# Fitting a minibinder to a LysR-type helix-turn-helix protein

How do you cover a greasy surface without stranding the polar groups around it? That is the problem posed by our target, an HTH LysR-type domain-containing protein from Fructilactobacillus lindneri. Its site mixes isoleucines, proline and methionine with charged side chains and backbone groups, across strands, loops and helices. Nothing here is measured: both the structures and the effects on binding are computed.

Here is the target: MKVRNLEYFEKLIELKNFSSVADYFNVGQPAISMGIRRLEEDTGHELIIHNSKHNIVILTPAGMILHKHAKVLINQLTEFNNKVSQEL

And here is the starting binder, a helical protein of 89 residues: SVYRLHGAAVEVFKDVVDDPDEISEEDIERIRSALNPDADDSDREVLEKQRDFLKLAIRLARRNPNPRKRRRHLRQIRRALRAVERALA

Each step edits the running best and is compared with it.

## The target's strands and the loop between them

We begin with I28K, I31H and R32Q in binder helix 2, which together are predicted to improve binding greatly. Lys28 keeps Ile28's contact with target Ile56 and adds a hydrogen bond to the His54 backbone. Gln32 bonds to the target backbone at Val57, where Arg32 used Asn55, while His31 gives up target Ile58. The new bonds may help, but the pose also shifts, so no single edit gets the credit. This becomes the running best.

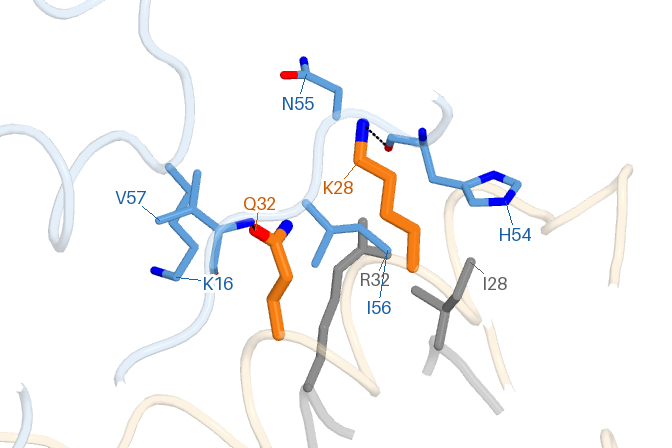
R32Q and I28K beside target Lys16 and His54 to Val57, with old side chains gray, new ones orange and target residues blue. Dashes in these pictures mark polar contacts in a single prediction; the text follows the consensus of the predictions, so the two can differ.

Next, P20L, in the binder's first loop, is predicted to be beneficial. The backbone here already bonds to target His54 and now reaches Lys53 too. Removing proline's ring plausibly lets the loop settle closer. We keep it.

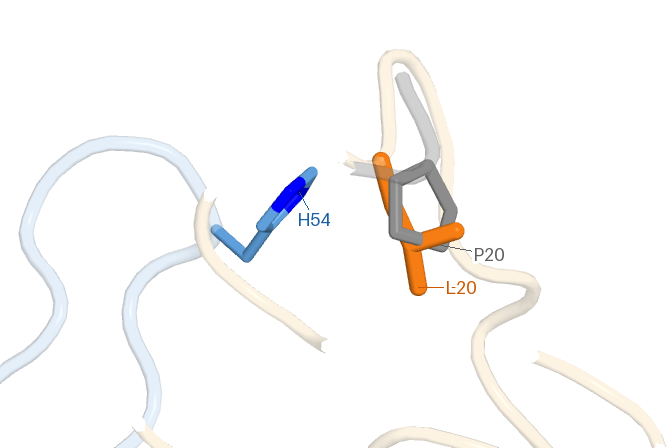
P20L beside target His54.

Y3W, L20K and Q32L are predicted to impair binding severely. No reliable pose emerges, so we cannot say what replaces helix 1's Tyr3 against target Met64 and Ile65. Leucine cannot make Gln32's side-chain hydrogen bond, but that is only one suspect.

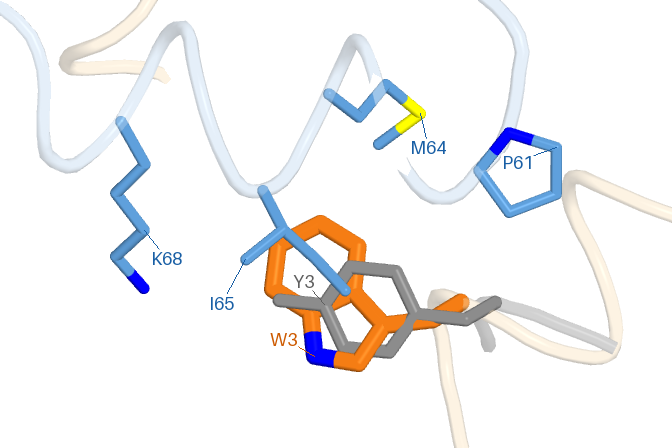
Y3W with target Pro61, Met64, Ile65 and Lys68.

## Around the target's Leu59 and Pro61

The combination of H6L, N36L and A39T is predicted to be strongly deleterious. In helix 1, Leu6 loses histidine's bond to the target's Leu59 backbone. In the second loop, Leu36 loses asparagine's bonds to the target's Val57 and Leu59 backbone and meets Ile13 instead, while Thr39 only grazes target Lys68. Hydrophobic groups seem a poor exchange for these polar links.

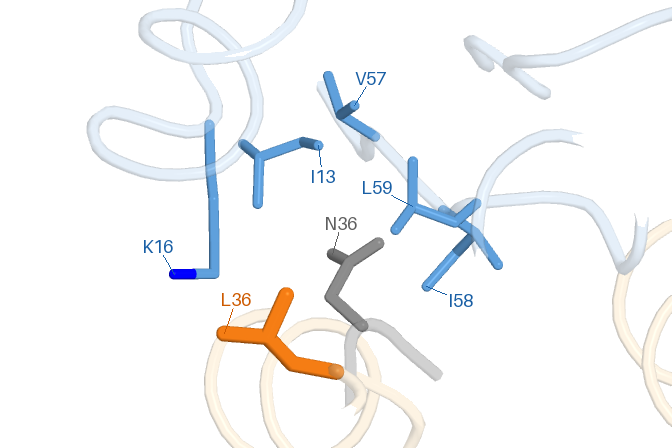
N36L with target Ile13, Lys16 and Val57 to Leu59.

On its own, H6Q is predicted to impair binding. Glutamine preserves the bond to target Leu59 and the contacts with Pro61 and Met64, but loses Thr60. Histidine's flat ring may fill this spot better.

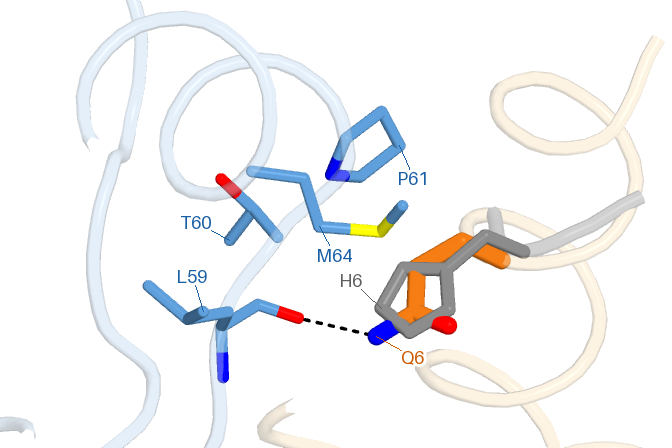
H6Q with target Leu59, Thr60, Pro61 and Met64.

For V10I, Q32L and P37E, the predicted effect is strongly deleterious. Before, Val10 in helix 1 touches target Ile58 and the loop's Pro37 touches Met64; afterward, the model finds no dependable placement. Both steps containing Q32L end this way, which is suggestive without isolating it.

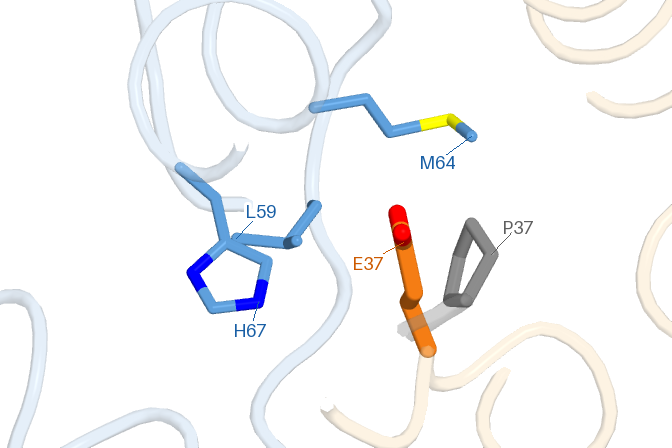
P37E with target Leu59, Met64 and His67.

## Where binder helices 1 and 2 meet the target

D18E, at the end of helix 1, is predicted to be neutral. Both acids merely brush target Asn51 and Lys53, so the extra methylene apparently matters little. We retain Asp18.

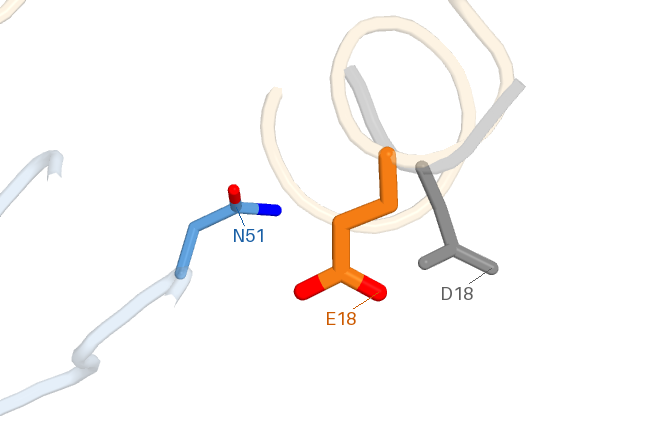
D18E beside target Asn51.

Now H6Q returns with R30N and H31I, and the trio is predicted to improve binding. Gln6 again loses target Thr60, and position 30 makes no lasting contact either way. Ile31, however, rests against target Ile56, whereas His31 only skimmed Ile58. Since H6Q alone is unfavorable, this hydrophobic contact is a likely explanation, though R30N may contribute. All three edits enter the running best.

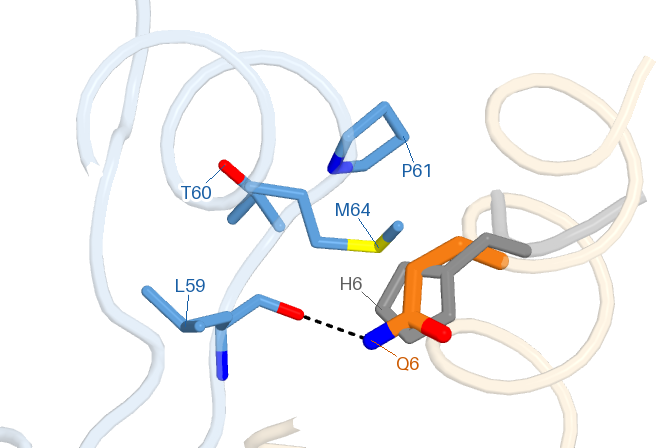
H6Q, from the three-edit design, with target Leu59, Thr60, Pro61 and Met64.

Taken together, Q6Y, K28R and N36G are predicted to be deleterious. Tyr6 keeps the bond to target Leu59 and covers more surface, and Arg28 moves its bond from the target's His54 backbone to Asn55. Gly36 has no side chain to reach the target's Val57 and Leu59 backbone, and that loss may outweigh any gain.

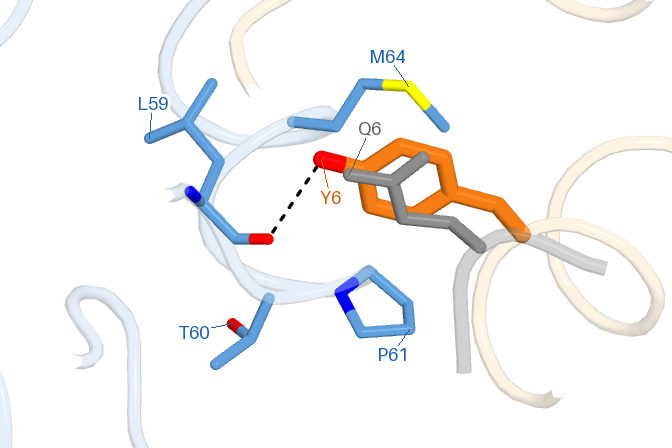
Q6Y with target Leu59, Thr60, Pro61 and Met64.

## The end of binder helix 2 and the adjoining loop

L35I swaps one isomer for another and is predicted to impair binding sharply. Ile35 still touches target Ile58, but the backbone-to-backbone bond with Leu59 disappears, and binder Val10 and Phe13 lose target Ile49. Leucine's particular shape probably lets the two backbones line up.

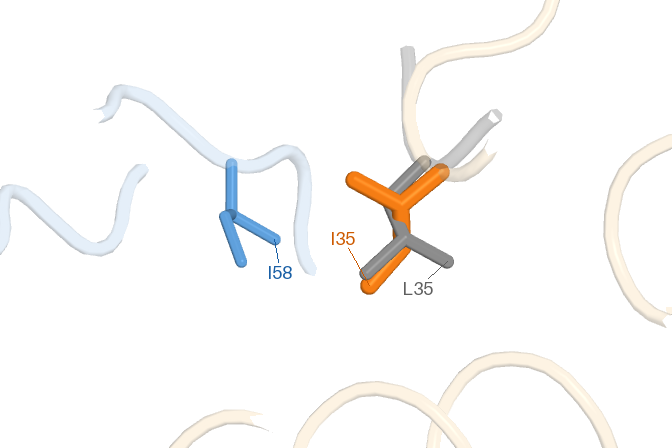
L35I beside target Ile58.

With P37Q, we see a large predicted impairment. Proline lies against target Met64, glutamine hardly reaches it, and neighboring binder Asn36 loses its packing with target Leu59. The ring likely both supplies a nonpolar surface and holds the loop in shape.

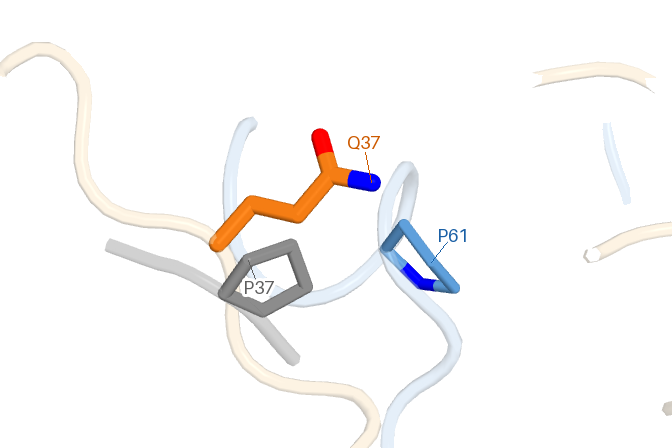
P37Q near target Pro61, with the old binder superimposed on the new pose.

## Side chains across the binding face

Y3F, F13V and I31L are jointly predicted to be deleterious. Phe3 adds a contact with target Lys68, and Leu31 still meets Ile56. But Phe13, in helix 1, spans target Ile49, Asn51, Ile56 and Ile58, and valine reaches only Ile58. That shrinkage is the likeliest cost.

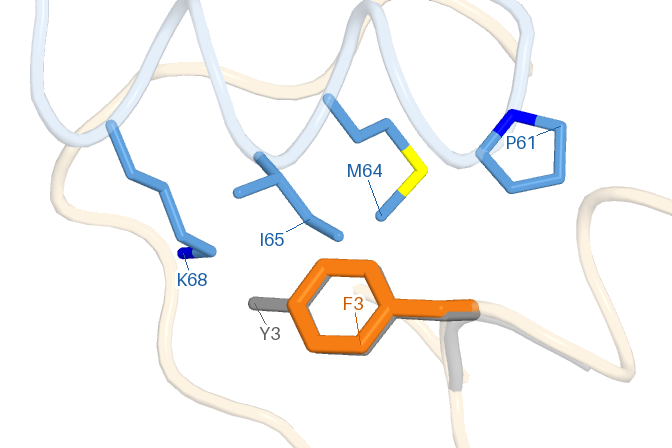
Y3F with target Pro61, Met64, Ile65 and Lys68.

By itself, F13M is predicted to impair binding greatly. Methionine scarcely meets target Ile58 and misses the rest of that patch, while binder Gln6 loses its bond to target Leu59. Being hydrophobic seems insufficient here; the broad, rigid ring appears to matter.

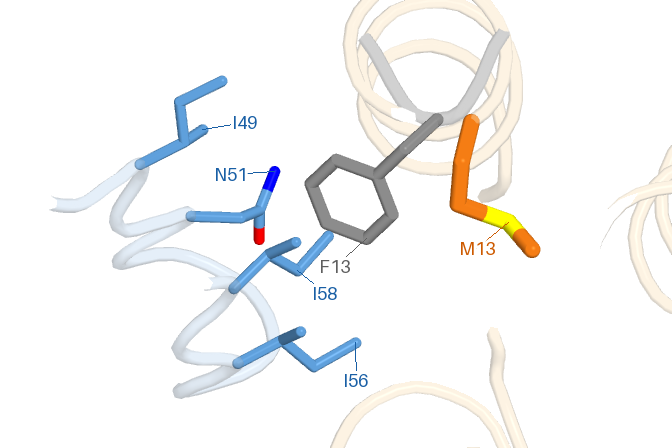
F13M with target Ile49, Asn51, Ile56 and Ile58.

The set Q32R, L35W and A39I is predicted to be highly deleterious. Arg32 abandons the target's Val57 backbone and only brushes Asn55. Trp35, like Ile35 earlier, keeps target Ile58 but loses the Leu59 bond. Ile39 touches target His67 and Lys68 without the backbone bonds that alanine allows. The larger side chains may crowd out these links.

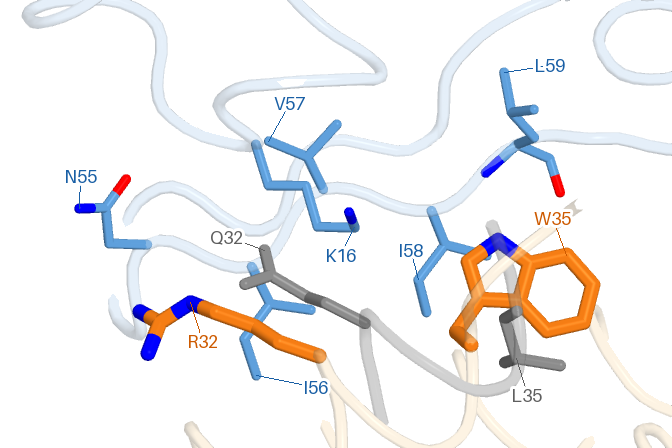
Q32R and L35W with target Lys16 and Asn55 to Leu59.

Combining V17H, D18Y and P37L is predicted to impair binding substantially. At the end of helix 1, His17 loosens valine's contact with target His54, and Tyr18 touches target Asn51 without the bond Asp18 now makes. Leu37 still meets target Met64, yet binder Leu35 loses its backbone bond, consistent with proline shaping this stretch.

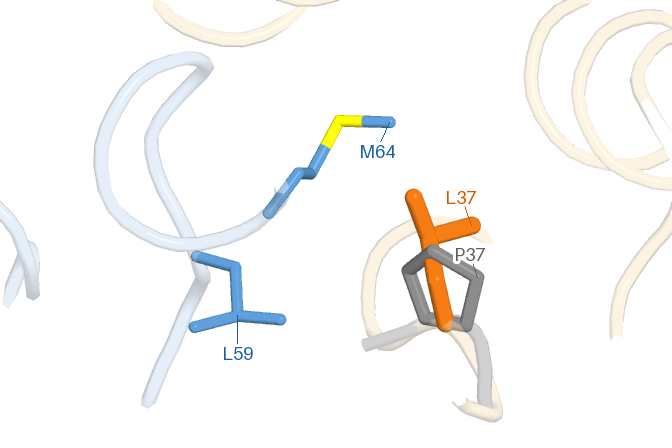
P37L with target Leu59 and Met64.

Q6P, D21S and I31M carry a strongly deleterious prediction. Pro6 cannot supply the bond to target Leu59 and may distort helix 1. Ser21, in the first loop, forfeits aspartate's salt bridge to target Lys53. Met31 still contacts target Ile56, but binder Phe13 loses most of its patch. We cannot separate these costs.

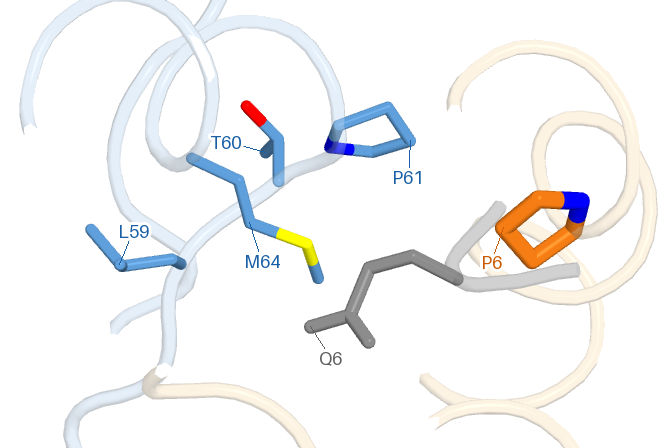
Q6P with target Leu59, Thr60, Pro61 and Met64.

## What this site asks of a binder

The best design overall carries H6Q, P20L, I28K, R30N and R32Q, with isoleucine restored at position 31. Its modelled interface is confident, and it is predicted to bind far better than the start.

Its sequence is: SVYRLQGAAVEVFKDVVDDLDEISEEDKENIQSALNPDADDSDREVLEKQRDFLKLAIRLARRNPNPRKRRRHLRQIRRALRAVERALA

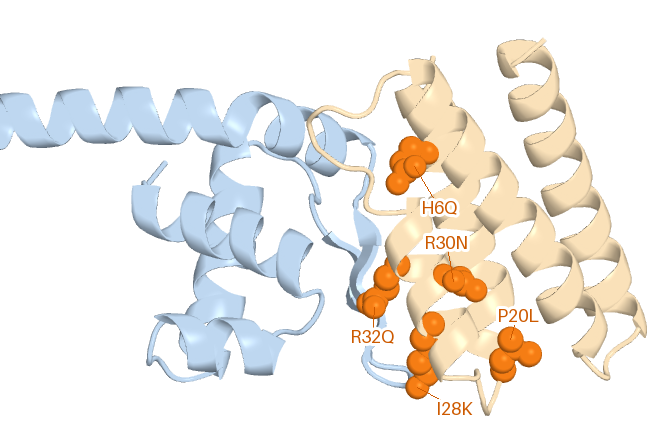
The final complex, with the target pale blue, the binder pale orange and side chains that differ from the start as orange spheres.

The predictions favor a hydrophobic center surrounded by hydrogen bonds to the target's backbone. Single edits give the firmest guidance: binder Phe13 across target Ile49, Ile56 and Ile58, Leu35 beside Ile58 and Leu59, Pro37 against Met64, and leucine over proline at position 20.

Combined edits suggest, less certainly, a hydrophobic residue at binder position 31, a small one at 39, an acid at 21 facing target Lys53, and hydrogen-bonding Lys28, Gln32 and Asn36 along the target backbone from His54 to Leu59. Binder position 6 appears to want a partner for the Leu59 backbone, with histidine favored in the direct comparison even though the best design has glutamine.

What the predictions discourage is shrinking the central ring, reshaping the binder around Leu35 and Pro37, or trading its polar links to the target's backbone for hydrophobic bulk.